# Editing a minibinder against ATP synthase subunit delta

The starting design is a helical minibinder of 74 residues that lays its third and fourth helices against a helical face of ATP synthase subunit delta from Dellaglioa. The target sequence may represent just one domain of that protein.

Target: MKLDKATVANRYGEAIFEIAEEQGNIVAFSEELEELRQVFLANPQLSDVLVGAQLNLIEKQGLIKVLLKDASPIIANVIQMVFDYGRMGDMVGIIEEFERLCDVKEKVVHATVTTAIKLDDDQLEKLSAKFAERIGANKIVFNNIIDEKIIGGVVIEANNQIFDGSISSKINKVKRLLANQ

Starting design: DDDEEEIEEIIEEIEKYFNPEEQAKLKRYLKSGGSPGKLFRVLMQMYPDASPEQRKFIKKMARKLYKRMMKKAQ

The two are predicted to dock like this:
């Protein structure tokens, strides 16, 4: 059973990203991989030429040597591996998956959630998912603060904004509306 | 020395997580005087088709091999 190109790109991109993340090298890897991606975009035939039969092995190795120049050891080994196993047609997809994961990482939003009672991990995860969808983030990391004065509901502060869904706030809003009658 | 000891640890882990055909492939590269870079490439070639647990292990080993590649580059 053979994997499709998207799955191959996702798995390689994920693996490379996790290595870069642990080593604190995401920015450096991203810069190297973006330069490589631009080479493939500027030379649309490059992946087909490296995979196909138009060039002999010596000629292909000459092109690979150019791609490897100044590459860090791990990026050089990634390029070499992708070439050796005939997957240069997947190279752009692998890079784009790495870059997508970088974008996802940057969209991790840290927020403060104030509740009357401490939320357990399951409740925090569900709230995180729903709030992330609302604000276009992929993940919300909550710091849960307890304030018994907010009777019920939640108050979320993120990105210099306050999303106040507390019962106390709703009661005060109704009181103000009635007073203006 | 340190290289031999670390390679033996990698072999023990390979025997734990990979079937005999996969083990033979990996050990052949190690016996051919394989460098950390060569072993990294072999493991990563296997990565997309590996089971979820094998992929988790391959990533762990790839990180170790990365450290060795950085040491030899200095």
């Amino acid at each position: 059973m053979k994997l499709d190109k998207a799955t191959v790109a996702n798995r390689y991109g994920e693996a490379i990203f996790e290595i870069a993340e642990e080593q604190g090298n995401i920015v450096a890897f991203s810069e190297e991989l973006e330069e490589l991606r631009q080479v493939f975009l500027a030379n649309p035939q490059l992946s087909d030429v490296l995979v196909g039969a138009q060039l002999n092995l010596i000629e292909k190795q000459g092109l690979i040597k150019v791609l490897l120049k100044d590459a860090s050891p791990i990026i050089a080994n990634v390029i070499q591996m992708v070439f050796d196993y005939g997957r240069m047609g997947d190279m752009v997809g692998i890079i784009e998956e790495f870059e997508r994961l970088c974008d996802v990482k940057e969209k991790v939003v840290h927020a403060t959630v104030t509740t009357a009672i401490k939320l357990d991990d399951d409740q925090l995860e569900k709230l995180s998912a729903k709030f992330a969808e609302r604000i276009g983030a992929n993940k919300i990391v909550f710091n849960n603060i307890i304030d018994e004065k907010i009777i019920g509901g939640v108050v979320i502060e993120a990105n210099n904004q306050i999303f106040d869904g507390s019962i106390s706030s709703k009661i005060n809003k109704v009181k103000r509306l009635l007073a203006n009658q | 020395d340190d290289d031999e000891e670390e390679i033996e640890e990698i072999i023990e882990e390979i025997e734990k997580y990979f079937n005999p055909e996969e083990q033979a492939k990996l050990k052949r590269y190690l016996k051919s005087g394989g460098s950390p870079g060569k072993l990294f490439r072999v493991l990563m070639q296997m990565y997309p088709d590996a089971s979820p647990e094998q992929r988790k292990f391959i990533k762990k080993m790839a990180r170790k091999l990365y450290k060795r590649m950085m040491k030899k580059a200095q």

All structures here, and every gain, loss or tie, are estimates from computation rather than measurements.

On binder helix 3, F40 rests against target I74, N77 and V78, R41 hydrogen-bonds to target N77, and M44 lies on target Y12 and M81. On helix 4, K59 and R63 form salt bridges with target E18 and E22. Each variant is compared with the parent, the best design up to that point, and edits always refer to the binder.

## Variant 1: M44L and R55W

With M44L and R55W, the design ranks lower than the parent. In the parent, M44 packs on target Y12 and M81 and makes a backbone hydrogen bond to Y12, while R55 sits close to the like-charged target R11. Tryptophan removes that positive charge but adds a bulky ring, and leucine is less flexible than methionine. The variant has no reliable pose, so neither new side chain can be judged.

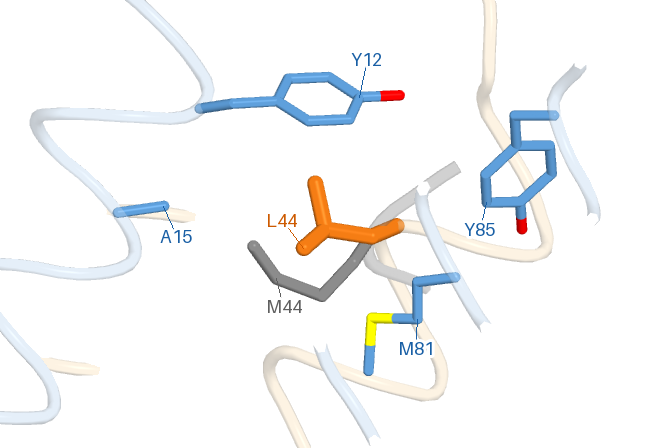
M44L near target Y12, A15, M81 and Y85, with the old side chain in gray, the new one in orange and target residues in blue. Dashes in these pictures mark polar contacts in a single prediction; the text follows the consensus of the predictions, so the two can differ.

## Variant 2: R41P and D49E

The pair R41P and D49E underperforms in silico, and its placement on the target is uncertain. Binder R41 normally hydrogen-bonds to target N77 and lies along Q80 and M81, whereas loop residue D49 only grazes target L3. Proline cannot donate that bond and tends to disrupt helices, making it the likelier cause.

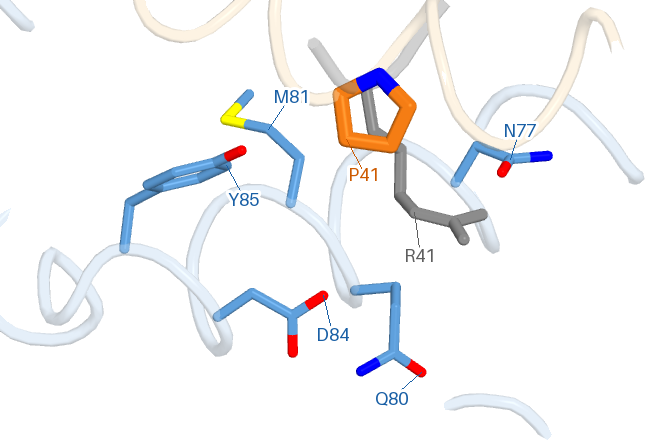
R41P laid onto the parent's pose, near target N77, Q80, M81, D84 and Y85.

## Variant 3: Q45M, R55I and R63K

Predicted affinity is lower with Q45M, R55I and R63K. The edits replace the polar side chain on target Y85, remove the positive charge beside target R11 and shorten the salt-bridge partner of target E22. No dependable binding mode emerges to show which change matters.

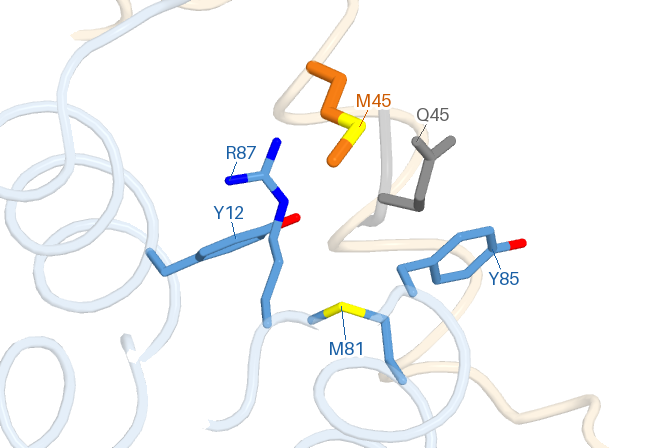
Q45M overlaid on the parent's pose, with target Y12, M81, Y85 and R87.

## Variant 4: A50E, R63Q and Y66E

Computed binding goes down for A50E, R63Q and Y66E, and the docking becomes doubtful. Loop residue A50 hardly reaches target R11, but R63 pairs with target E22, and Y66 packs on target Q23, F29 and I74 while hydrogen-bonding to N25. Losing a positive charge and replacing a ring with an acid may both be costly near this partly acidic, partly hydrophobic surface.

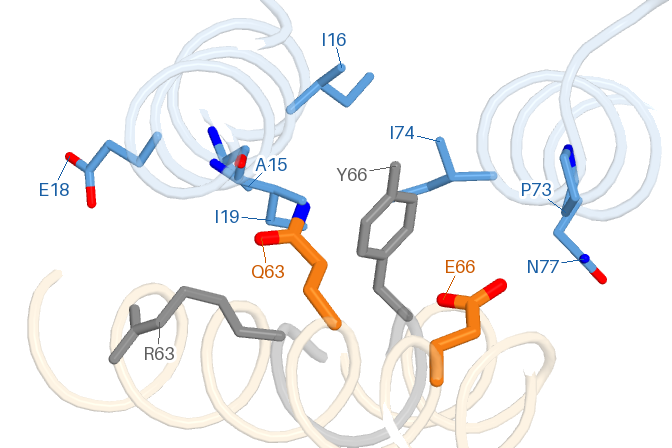
Y66E and R63Q placed on the parent's pose, with target A15, I16, E18, I19, P73, I74 and N77.

## Variant 5: A62M and M70V

Together, A62M and M70V are predicted to be harmless, ranking about level with the parent. On helix 4, the longer M62 packs on target I19, which alanine only brushed, while the shorter V70 gives up methionine's contact with target P73. The changes may cancel, or both may matter little. The starting design remains the parent.

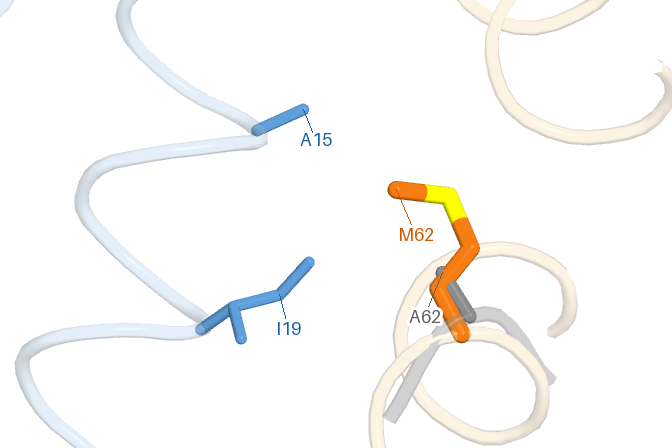
A62M beside target A15 and I19.

## Variant 6: Q45L and K67L

The variant carrying Q45L and K67L ranks lower. In the parent, Q45 lies against target Y85 and K67 scarcely meets target Q23. This is another setback involving a nonpolar residue at binder position 45, which hints that a polar group suits the tyrosine's surroundings, though the pose is too uncertain to confirm it.

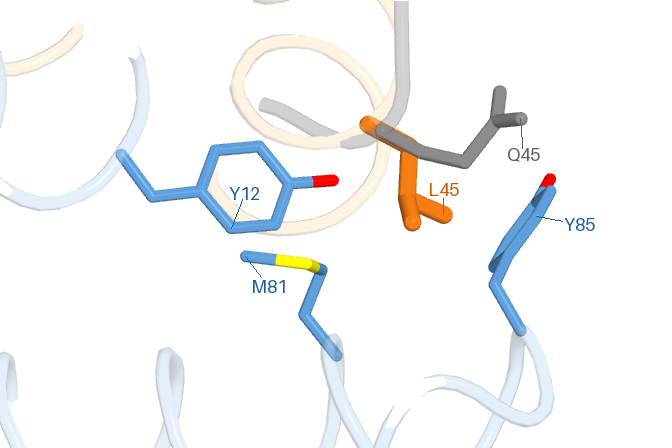
Q45L with target Y12, M81 and Y85.

## Variant 7: R41K and M70Q

R41K with M70Q is predicted to be harmful, and no clear pose is found. Lysine keeps the charge at position 41 but lacks the broad guanidinium group that arginine offers target N77. Since variant 5 lost the contact between binder M70 and target P73 without an overall penalty, suspicion falls more on R41K.

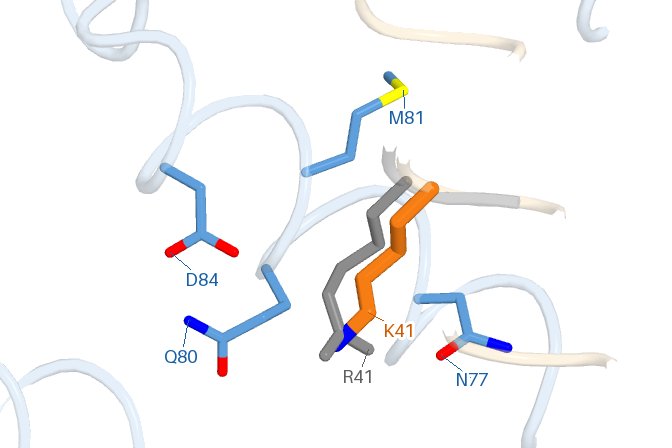
R41K near target N77, Q80, M81 and D84.

## Variant 8: M44V, K59Q and R63Y

Combining M44V, K59Q and R63Y lowers predicted affinity. Valine shortens the side chain on target Y12 and M81, and the other edits remove the charges paired with target E18 and E22. Leaving those glutamates without partners is a plausible cost, but with no trustworthy pose it cannot be separated from the effect of valine.

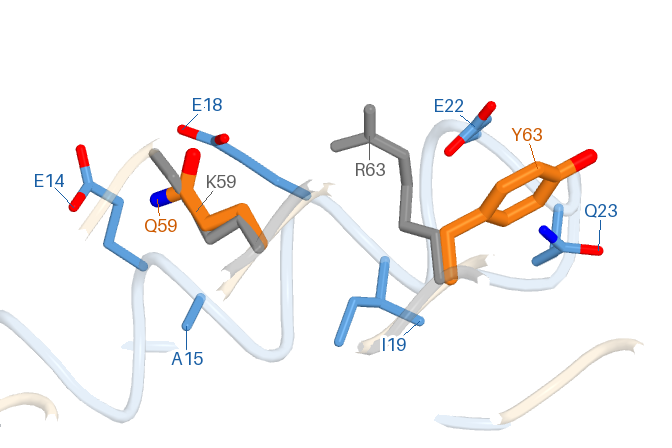
K59Q and R63Y superposed on the parent's pose, facing target E14, A15, E18, I19, E22 and Q23.

## Variant 9: P36E and R55K

P36E with R55K outperforms the parent in silico. Position 36, on helix 3, has no stable target contact before or after, although replacing proline may alter the helix. K55 no longer crowds target R11 as arginine did, and instead lightly touches target E18, which may ease repulsion.

Elsewhere, binder M44 leaves target Y12 for the hydrophobic I16 and I19, binder Y47 gains a hydrogen bond to target E18, and binder F40 loses target V78. Neither edit can be credited alone, and both are carried into the new parent.

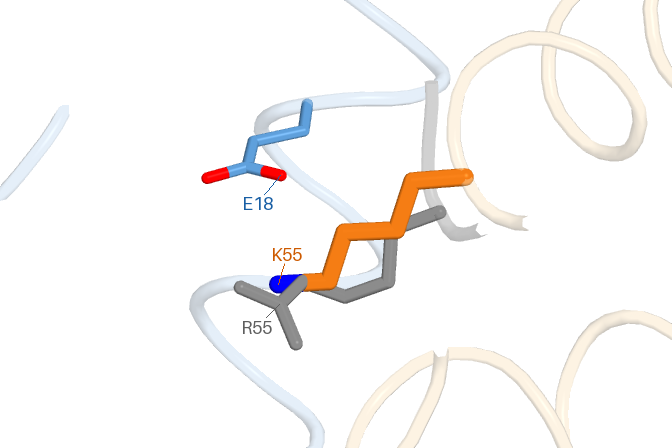
R55K near target E18, with the old binder laid onto the new pose.

## Variant 10: M44V, Q45E and P48I

With M44V, Q45E and P48I on helix 3, predicted affinity is far higher. The pose shifts, and V44 keeps methionine's contacts with target I16, I19 and M81 while adding A15. Where Q45 hydrogen-bonded to target Y12, E45 bonds to Y85 and packs on M81, a sensible arrangement because carboxylates readily accept bonds from tyrosine hydroxyls. I48 stays on target Y12 without proline's contact to R11.

Binder E36 now hydrogen-bonds to target Q23 and packs on I74, binder F40 gains target I16, and both F40 and R41 leave target N77. The smaller valine may let the helix settle differently, but it also appeared in the lower-ranked variant 8, so the gain belongs to this combination. All three edits join the parent.

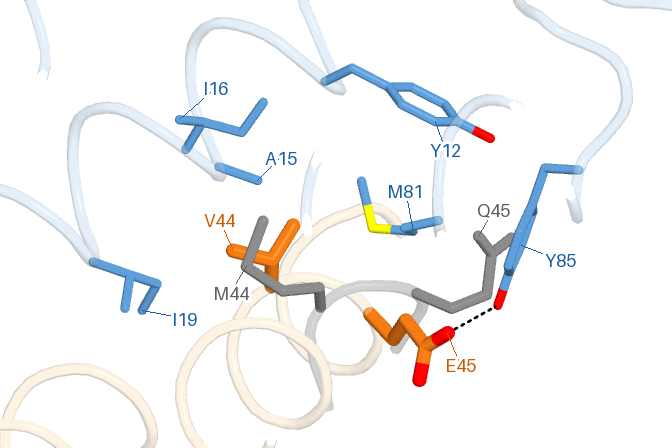
M44V and Q45E among target Y12, A15, I16, I19, M81 and Y85.

## Variant 11: Y66F and M70R

Computed binding is essentially unchanged by Y66F and M70R. F66 keeps tyrosine's packing on target Q23 and also reaches I19, suggesting that the hydroxyl is dispensable in this pose. R70 just brushes target Q23, where methionine had no lasting contact. Neither edit is kept.

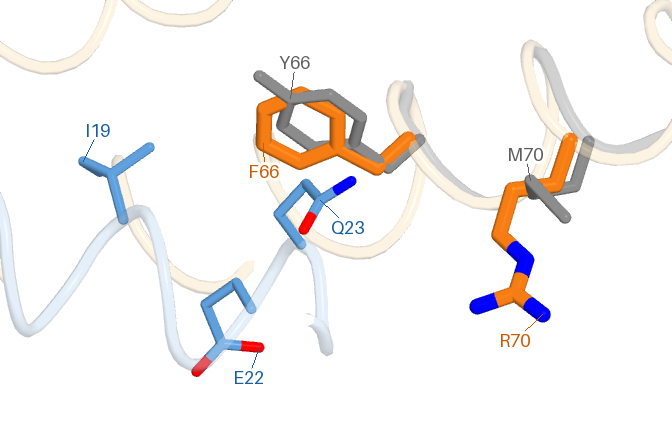
Y66F and M70R beside target I19, E22 and Q23.

## Variant 12: R28K, K38E and M70R

R28K, K38E and M70R leave the ranking about where it was. Position 28, on helix 2, stays clear of the target, and position 38 only skims target N77 with either charge. R70 gains a hydrogen bond to the backbone of target Q23, while binder K59 loses its salt bridge to target E21. These exchanges at the rim seem to count for little overall, and the parent stays.

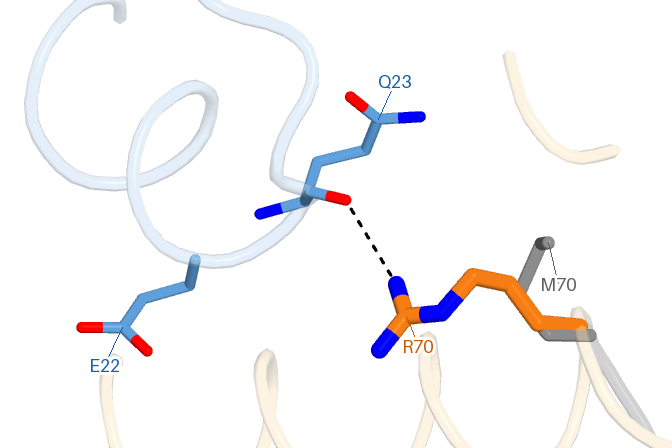
M70R near target E22 and Q23.

## Variant 13: M69H and M70R

The helix 4 edits M69H and M70R are predicted to be neutral. Neither methionine nor histidine at position 69 holds a target contact, and R70 comes only lightly against target E22 and Q23. Binder K59 loses its salt bridges to target E21 and E22, so those particular pairings appear expendable. The parent is again retained.

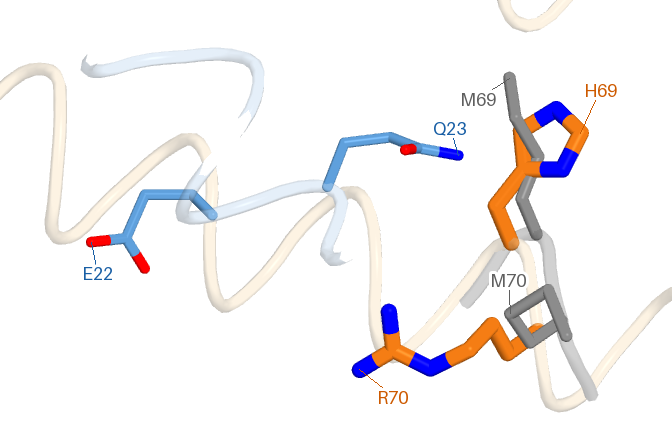
M70R and M69H, shown with target E22 and Q23.

## Variant 14: E45R, R63K and Y66I

The design with E45R, R63K and Y66I ranks far lower. R45 still lies on target Y85 but loses glutamate's hydrogen bond to it and the packing on M81. K63 only grazes target E22 and Q23 in place of arginine's salt bridge, while I66 keeps target Q23 and adds I74.

The pose shifts, taking binder E36 away from target Q23 and I74, and binder F40 away from target I16. Several features gained in variant 10 disappear together, which probably explains the size of the drop.

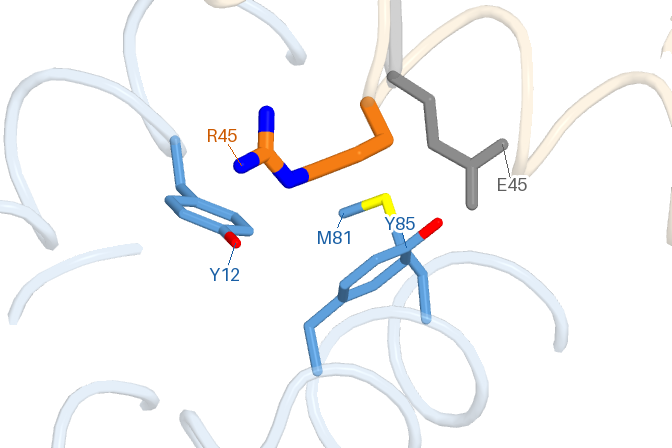
E45R against target Y12, M81 and Y85.

## Variant 15: E36I and R41H

Predicted affinity falls sharply with E36I and R41H, and the complex cannot be placed reliably. In the parent, E36 hydrogen-bonds to target Q23, and R41 reaches across target M81 to a salt bridge with D84. Isoleucine has no side-chain bonding group, and histidine is shorter and mostly uncharged, so both polar anchors are probably lost.

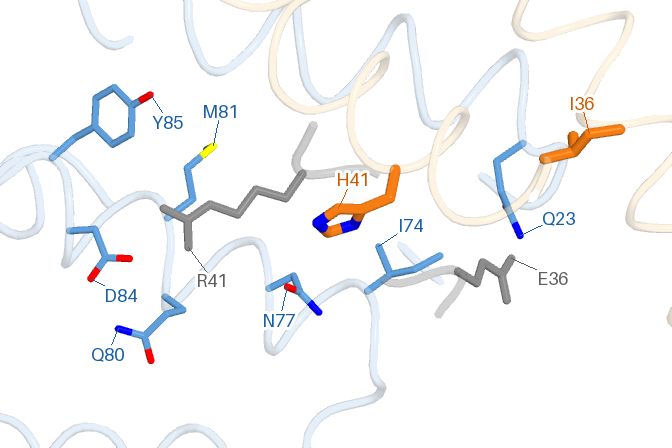
R41H and E36I set onto the parent's pose, with target Q23, I74, N77, Q80, M81, D84 and Y85.

## Variant 16: F40V, I48K and R63K

F40V, I48K and R63K together underperform by a wide margin in silico. The parent's F40 fills a hydrophobic pocket lined by target I16, I19, A20, F29, I74 and V78, which valine would likely leave partly empty. I48K also puts a charge where isoleucine covered target Y12, and R63K alters the partner of target E22. The pose is unresolved, leaving each edit's share unknown.

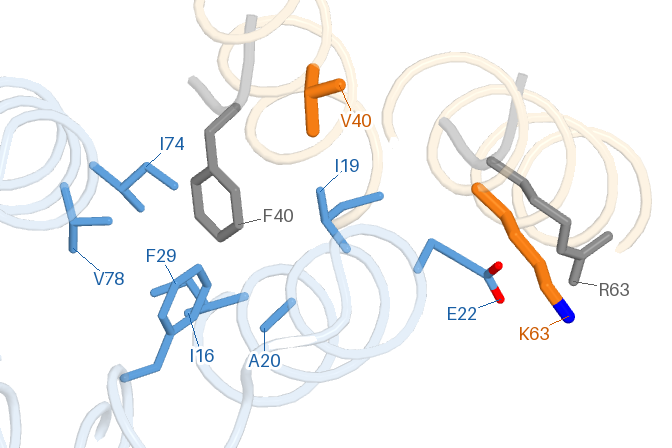
F40V and R63K laid over the parent's pose, with target I16, I19, A20, E22, F29, I74 and V78.

## Variant 17: F40Y, R41H and R63A

Computed binding goes down steeply with F40Y, R41H and R63A, again without a convincing pose. Tyrosine would bring a hydroxyl into the nonpolar pocket that F40 occupies. The other edits remove the arginines paired with target D84 and E22, so the result does not show that the hydroxyl alone is harmful.

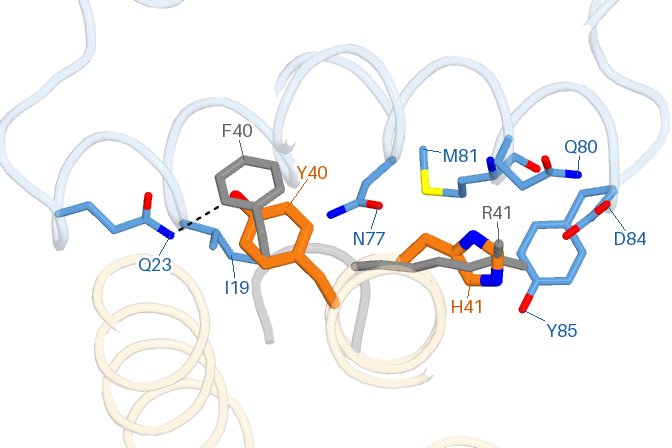
F40Y and R41H with target I19, Q23, N77, Q80, M81, D84 and Y85.

## Variant 18: Y47W and K55A

Y47W with K55A is predicted to be very harmful. In the parent, Y47 packs on target E14, A15 and E18 and hydrogen-bonds to E14, which also forms a salt bridge with binder K55. Tryptophan lacks the hydroxyl and alanine lacks the charge, so target E14 may lose both partners, though the modelled arrangement is too doubtful to tell.

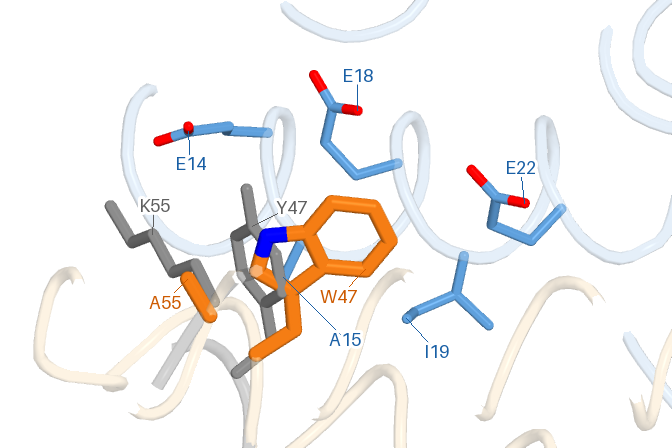
Y47W and K55A mapped onto the parent's pose, with target E14, A15, E18, I19 and E22.

## The resulting design

The overall best is variant 10, which carries P36E, M44V, Q45E, P48I and R55K. It ranks far higher than the start, and its interface is predicted with confidence.

Final design: DDDEEEIEEIIEEIEKYFNPEEQAKLKRYLKSGGSEGKLFRVLVEMYIDASPEQKKFIKKMARKLYKRMMKKAQ

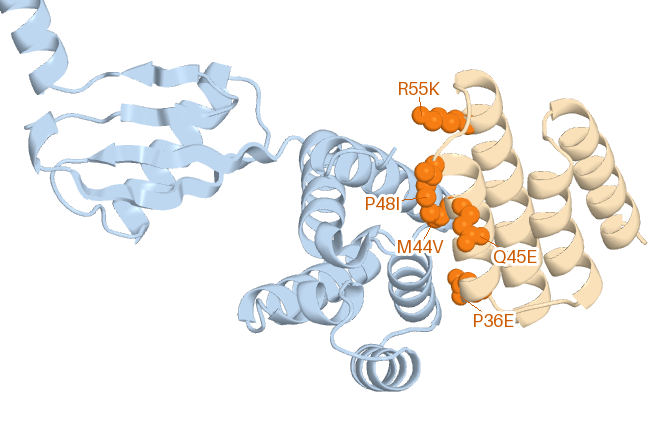
The whole final complex, with the target in pale blue, the binder in pale orange and side chains that differ from the start as orange spheres.

## What this target wants from a binder

The predictions favor a hydrophobic center on binder helix 3: phenylalanine at 40 in the pocket around target I16, F29 and V78, compact valine at 44 against target A15, I16, I19 and M81, and isoleucine at 48 on target Y12. Around it, they favor binder E36, E45 and Y47, which hydrogen-bond to target Q23, Y85 and E14, respectively.

They also favor positive side chains facing the target's acids: binder R41 at D84, K55 at E14, K59 at E18 and R63 at E22. Binder D49 supplies the opposite charge for target R11. Positions 28, 38, 69 and 70 look tolerant, and position 66 accepts either tyrosine or phenylalanine.

The predictions argue against shrinking F40 or making it more polar, placing a nonpolar or positive residue at 45, and removing the charge at 55. Every variant that replaces R41 or R63 ranks lower, even with lysine. Because all edits came in groups, these preferences are inferences about combinations, and none is established for a single residue.